The target was Protein C10 from Microgastrinae: MASVTTFNADTAKAALNDVLLALNAPENVQKLSEAKESSGNEMMKMMQFIFPIVTQIQMDVIKKYGFSEGREGTIQFAQFIRTLEREDPEIARLHNQVRSYFLPSVASSPSAEASL

The starting antibody Fv, with its heavy chain (HC) and light chain (LC) each numbered sequentially, was: VH: EVQLVQSGGGLVKPGGSLRLSCAASGITLSKYFMSWVRQAPGKGLEWVSVILIEGITTYADSVKGRFTISRDNSKNTLYLQMNSLRAEDTAVYYCARHRENKTFSLALDYWGQGTLVTVSS VL: DIQMTQSPSSLSASVGDRVTITCRASQSFIDSVNWYQQKPGKAPKLLIYATSKLQSGVPSRFSGSGSETEFTLTISSLHPDDFATYYCQQFNVFFRITFGQGTKVEIK

Modelled complex:
Amino acid sequence: MASVTTFNADTAKAALNDVLLALNAPENVQKLSEAKESSGNEMMKMMQFIFPIVTQIQMDVIKKYGFSEGREGTIQFAQFIRTLEREDPEIARLHNQVRSYFLPSVASSPSAEASL
Amino acid sequence: EVQLVQSGGGLVKPGGSLRLSCAASGITLSKYFMSWVRQAPGKGLEWVSVILIEGITTYADSVKGRFTISRDNSKNTLYLQMNSLRAEDTAVYYCARHRENKTFSLALDYWGQGTLVTVSS
Amino acid sequence: DIQMTQSPSSLSASVGDRVTITCRASQSFIDSVNWYQQKPGKAPKLLIYATSKLQSGVPSRFSGSGSETEFTLTISSLHPDDFATYYCQQFNVFFRITFGQGTKVEIK
């Protein structure tokens, strides 16, 4: 049974890895590449085109872990991950990899990204 | 110089309708995300709605289904159509522009002067 | 949606004081906050965007910092012009925007 009441550090790592696996699936890589090209490297268009795609992929994965589809489940997932990552560096590392799909690497400086 | 000039407020009875306008000069509205933000008397700021560059719209739960954000590119004007108005919609309504930048901030750098909407029986 | 809580809700301070306002947000993966100043009867004014970047025309006594879920606005030495209400603001990946409830800075 997949439920948010059983969501812990182990299931968080599994969920984040499943999200990364889905983001790297060939059809999603192609979809994200096309969205990036359509944005023309304009930050507002990148947000407008990329966020819905990455969000939908994440939502499809996390419902297997008991999170509802849509905005509420996505927000709950983020809250659980934020709490767990404070005490688990592996979760923080995996979460940063997922975040990089929302915030494409236009910035070349790690310190600049940290100040965002 | 960027200016956002608002109009269309007033007194309206519960269940009534009102359309707010926000005319822009010095910028092309369709190149920016634009928001409506309201402030009830003596209260804080509450986001109402945003319209994106390609016309996608998002609303606060409290107004979804009753309010419609739109723009007319030929008039460079943003609108908020408010239907089925309630007493809790009483507020000063601001239109505001989201700044363009590479920081993913969506900060609101230019604001209209505000328009009072009063919903009272 | 993002839940944003500012503290304190109000404070009294004297000209020259150092003032710090805190904003806590429930969502971390955007990790960016904007700060606004509002005086009675006026529209809000952007002070800080992207957590720490100073908007053009804003005095350097204003600064912002923070990461993840906790962000601060600091006024290093309060001026008479700084008595106002301050708001933090963030957004989520669904393009929904949330303001903190505000912090009123009053003259002591």

All structures and outcomes here came from computed predictions, and none was measured.

## Trial 1

With HC Glu54Asp + LC Phe29Asp + LC Phe95Met, the binder was predicted to underperform the starting design, which remained the current lead. LC Phe29 had packed against target His95, Arg99 and Phe102, whereas aspartate offered only a hydrogen bond to His95. HC Asp54 lost target Phe49 and a backbone hydrogen bond to target Gln48, and LC Met95 also lost Gln48. Reduced packing plausibly outweighed new hydrogen bonds nearby.

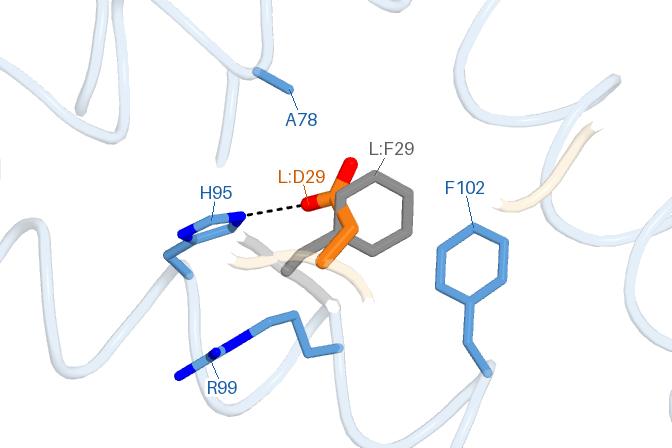
LC Phe29Asp is shown with the old side chain gray, the new one orange, and target His95, Arg99 and Phe102 blue. Here and below, any dashes link polar atoms that lie close in one sampled model; some don't hold up in repeat predictions, and the text doesn't count them.

## Trial 2

Calculations indicated that HC Ile53Leu + LC Phe29Ile favored complex formation, and this variant became the current lead. HC Leu53 kept its contacts with target Met44 and Gln48 and added Lys45. LC Ile29 retained target Phe102 and made a backbone hydrogen bond to Arg99. Both positions stayed hydrophobic, and either could have offset the contacts that HC Glu54 lost.

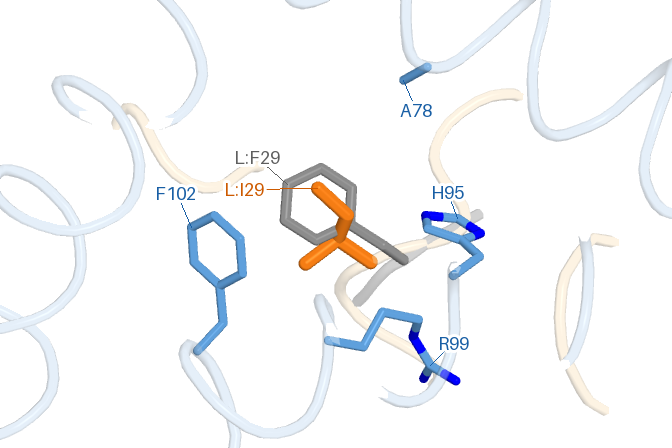
LC Phe29Ile is shown with target His95, Arg99 and Phe102.

## Trial 3

HC Leu106Phe + LC Ser28Pro + LC Arg96Lys was evaluated for binding, and the prediction was strongly unfavorable. No reliable complex emerged, leaving the cause uncertain. Phenylalanine may have crowded target Met44 and Met47, or proline may have distorted the loop where LC Ser28 had made a backbone hydrogen bond to target Arg99.

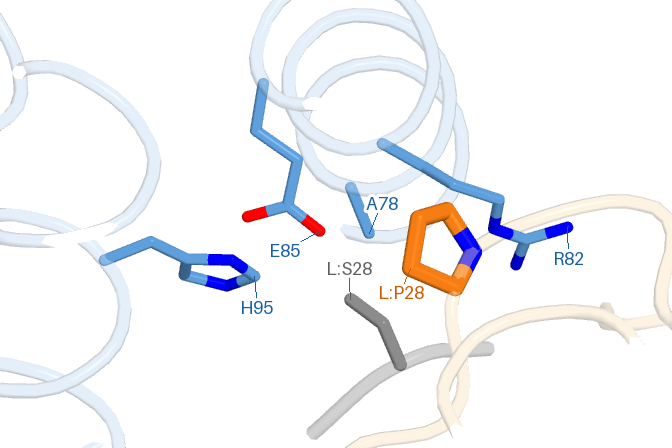
LC Ser28Pro is overlaid on the earlier pose beside target Arg82, Glu85 and His95.

## Trial 4

The predicted grip of HC Phe33Met + HC Leu52Ile was far looser than the current lead's. HC Phe33 had rested against target Met44, and HC Leu52 against target Gln48. The variant could not be placed with confidence, although both replacements were hydrophobic, suggesting that shape mattered at one or both sites.

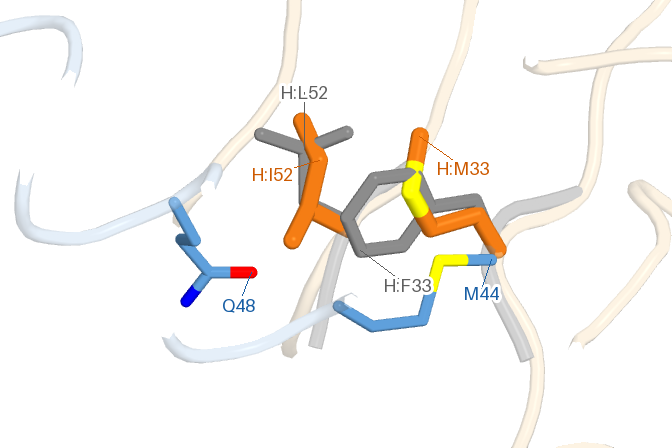
HC Phe33Met + HC Leu52Ile is overlaid on the earlier pose beside target Met44 and Gln48.

## Trial 5

HC Leu53Asp + LC Phe91Met appeared to impair modelled binding severely, leaving no dependable pose. Aspartate put a charge where leucine had packed against target Met44 and Lys45, and burying a charge is costly. Methionine removed a ring that had met target Met47 and Phe51. Either could have been responsible.

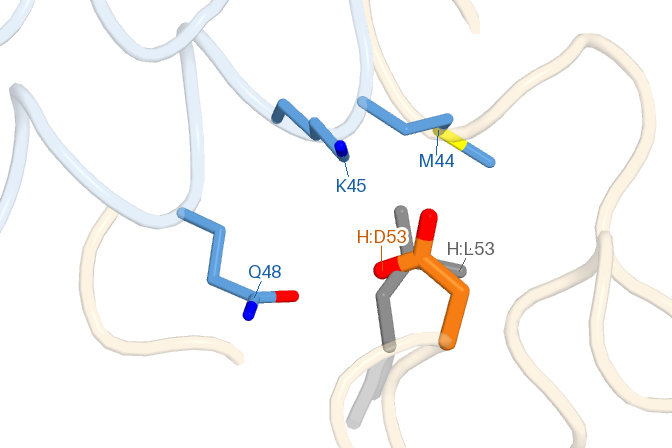
HC Leu53Asp is overlaid on the earlier pose beside target Met44, Lys45 and Gln48.

## Trial 6

The binder carrying HC Glu54Asp + HC Leu106Asp + LC Arg96Asp was predicted to fall far short of the current lead. Its placement was uncertain. An acid near target Arg71 might have helped, but replacing HC Leu106 with one probably suited the nonpolar target Met44 and Met47 poorly.

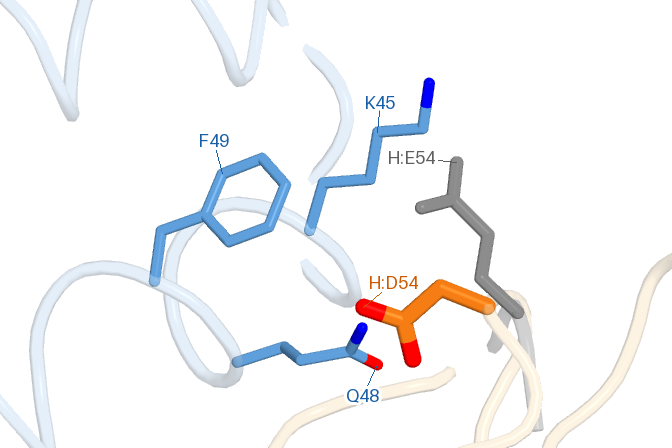
HC Glu54Asp is overlaid on the earlier pose beside target Lys45, Gln48 and Phe49.

## Trial 7

Calculations indicated that HC Lys102Trp + LC Ser28Lys + LC Ile29Ser disfavored complex formation. The tryptophan gained packing against target Met43 and Ala112. LC Lys28 formed a salt bridge with target Glu85 but also approached the positive target Arg99, while LC Ser29 lost target Phe102. That repulsion and lost hydrophobic contact may have outweighed the gains.

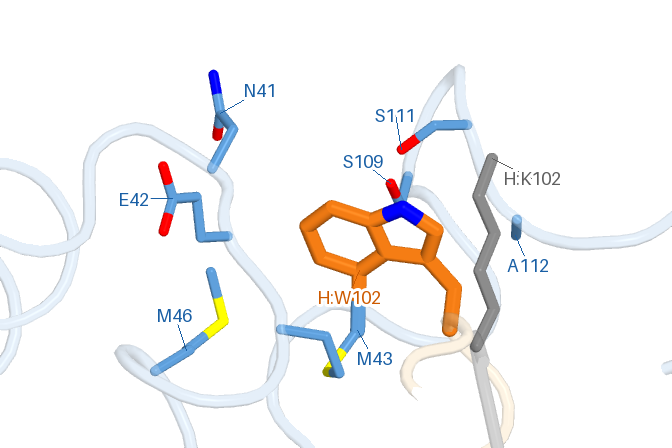
HC Lys102Trp is shown with target Glu42, Met43 and Ala112.

## Trial 8

For HC Leu53Asp + HC Asn101Val, the computed effect on binding was strongly unfavorable, and no trustworthy pose was found. HC Asn101 had only grazed target Met43. This second setback involving HC Asp53 suggested that the surface around target Met44 preferred a nonpolar partner, though that mutation was never tested alone.

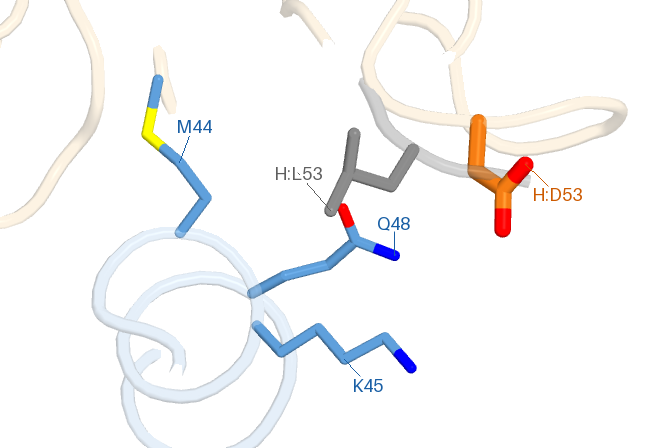
HC Leu53Asp is superimposed on the earlier pose with target Met44, Lys45 and Gln48.

## Trial 9

The LC Phe94Asp + LC Arg96Lys variant was predicted to hold the target more loosely. LC Asp94 gained a salt bridge with target Arg71 but gave up the ring's packing against Thr55, Arg71 and Thr74. LC Lys96 preserved the like-charge pairing with Arg71, and HC Asp61 lost its bridge to it. One new charge pair apparently could not cover these losses.

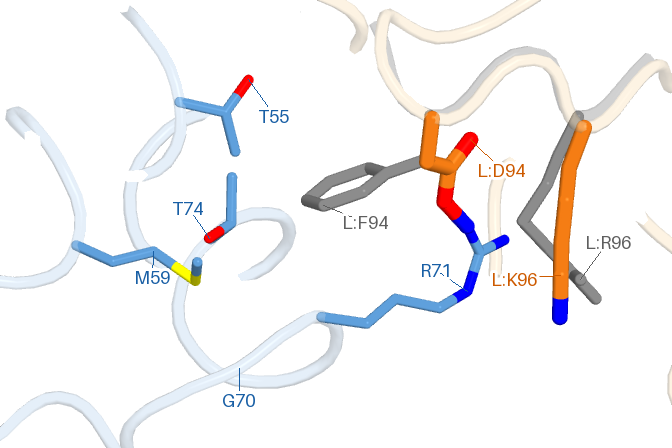
LC Phe94Asp + LC Arg96Lys is shown with target Thr55, Arg71 and Thr74.

## Trial 10

HC Leu106Trp + LC Phe95Val appeared to weaken predicted binding greatly. Both original residues had touched target Met47, with LC Phe95 also covering target Gln48 and Phe51. Tryptophan may have been too large or valine too small, but there was no reliable structure to inspect.

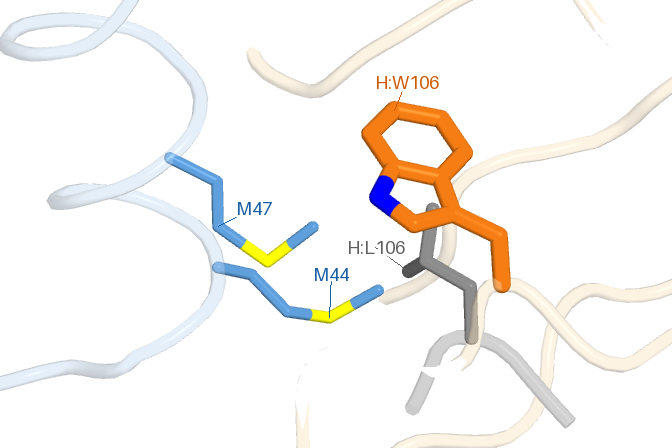
HC Leu106Trp is shown with target Met44 and Met47.

## Trial 11

With LC Val93Thr + LC Arg96Pro, the binder greatly underperformed the current lead in the predictions, and its pose was unresolved. Threonine added a hydroxyl where valine had met the rings of target Phe51 and Phe102, while proline constrained the same loop near target Arg71. Either could have disturbed the fit.

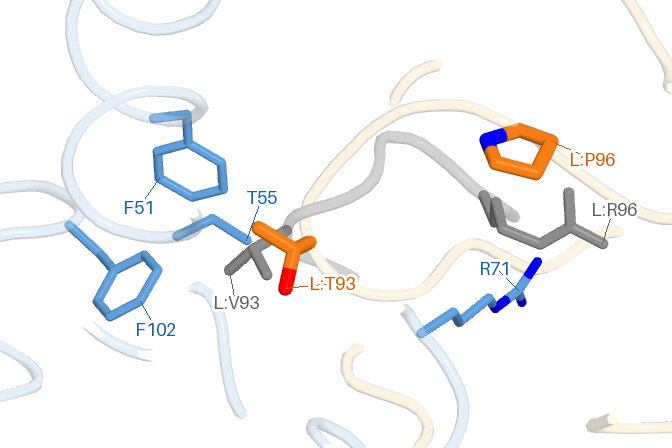
LC Val93Thr + LC Arg96Pro is shown with target Phe51, Arg71 and Phe102.

## Trial 12

Calculations indicated that LC Ile30Thr + LC Asp31Leu strongly disfavored complex formation. LC Thr30 lost target Phe51. LC Leu31 reached that ring but could not keep aspartate's salt bridge with target Arg99. Neighboring LC Ile29 also lost target Arg99 and Phe102, suggesting that the loop had shifted.

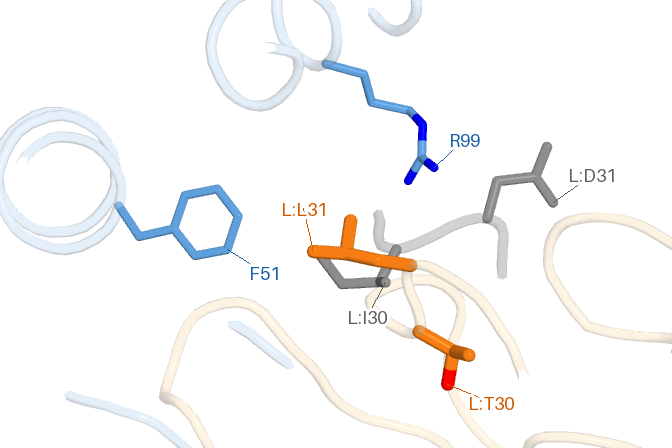
LC Ile30Thr + LC Asp31Leu is shown with target Phe51 and Arg99, the old binder overlaid on the new pose.

## Trial 13

HC Glu54Asp + HC Phe104Pro was evaluated, and the binding prediction was favorable, making it the current lead. Whereas HC Glu54 had only brushed target Lys45, the shorter aspartate packed against and hydrogen-bonded to target Gln48. Proline kept phenylalanine's contacts with target Met43, Met47 and Leu103, perhaps while stiffening the loop. HC Glu54Asp had also appeared in two losing combinations, and its own contribution remained unknown.

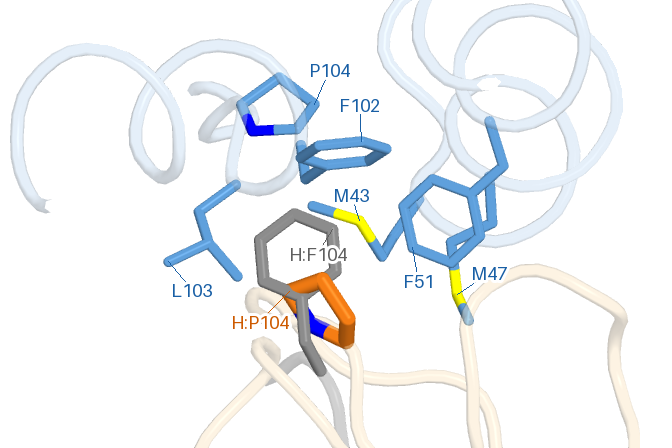
HC Phe104Pro is shown with target Met43, Met47, Phe51 and Leu103.

## Trial 14

The modelled grip of HC Lys102Arg + LC Phe94Gly + LC Arg96Thr was looser than the current lead's. HC Arg102 hydrogen-bonded to the backbone of target Ala107, and LC Thr96 removed a positive charge beside target Arg71. Glycine, however, lost all of the ring's packing against target Thr55, Arg71 and Thr74, probably the dominant cost.

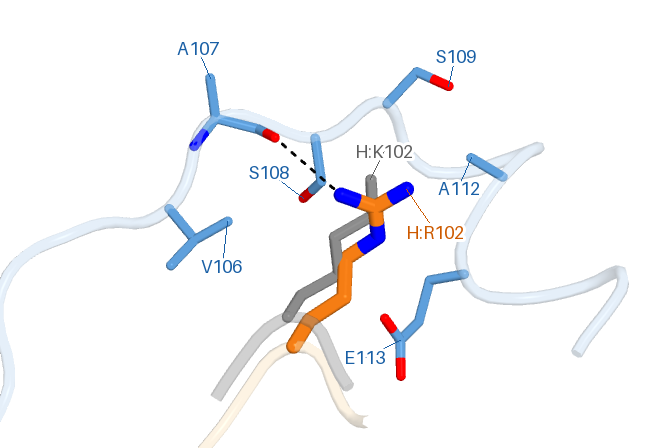
HC Lys102Arg is shown with target Val106, Ala107 and Glu113.

## Trial 15

HC Lys102Asp + LC Asn92Asp + LC Arg96Ile appeared to improve predicted binding and was carried forward. LC Asp92 formed a salt bridge with target Arg71, although HC Asp61 lost its own. LC Ile96 kept the packing against Arg71 without the repulsion. HC Asp102, like the lysine, scarcely met the target, so better charge matching around Arg71 was the likelier explanation.

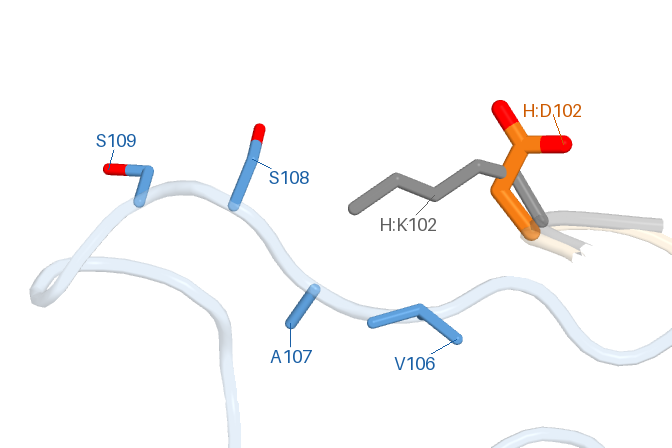
HC Lys102Asp is shown with target Val106, Ala107 and Ser108.

## What the predictions favored

Trial 15 gave the best design, predicted to bind far better than the start. It carried HC Ile53Leu + HC Glu54Asp + HC Lys102Asp + HC Phe104Pro + LC Phe29Ile + LC Asn92Asp + LC Arg96Ile.

Its sequence was: VH: EVQLVQSGGGLVKPGGSLRLSCAASGITLSKYFMSWVRQAPGKGLEWVSVILLDGITTYADSVKGRFTISRDNSKNTLYLQMNSLRAEDTAVYYCARHRENDTPSLALDYWGQGTLVTVSS VL: DIQMTQSPSSLSASVGDRVTITCRASQSIIDSVNWYQQKPGKAPKLLIYATSKLQSGVPSRFSGSGSETEFTLTISSLHPDDFATYYCQQFDVFFIITFGQGTKVEIK

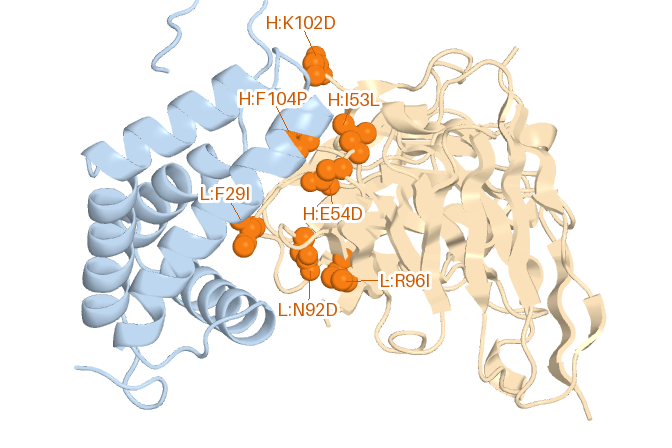
The final complex is shown with the target pale blue, the binder pale orange and the mutated side chains as orange spheres.

The predictions favored well-fitted nonpolar side chains over the target's helices. HC Phe33 and Leu53 covered target Met44, while HC Pro104 and Leu106 joined LC Phe91 and Phe95 around target Met47. LC Ile29, Ile30 and Val93 met the patch formed by target Phe51 and Phe102, and LC Phe94 laid an aromatic ring against target Thr55, Arg71 and Thr74.

Acids suited sites with a specific partner: HC Asp54 with target Gln48, LC Asp31 with target Arg82 and Arg99, and LC Asp92 with target Arg71, alongside an uncharged LC Ile96.

Because mutations always came in groups, the warnings remained inferences. The predictions argued against charge at HC 53, charge or extra bulk at HC 106, small polar residues at LC 29, 30 and 93, and removing the rings at HC 33 or LC 91, 94 and 95.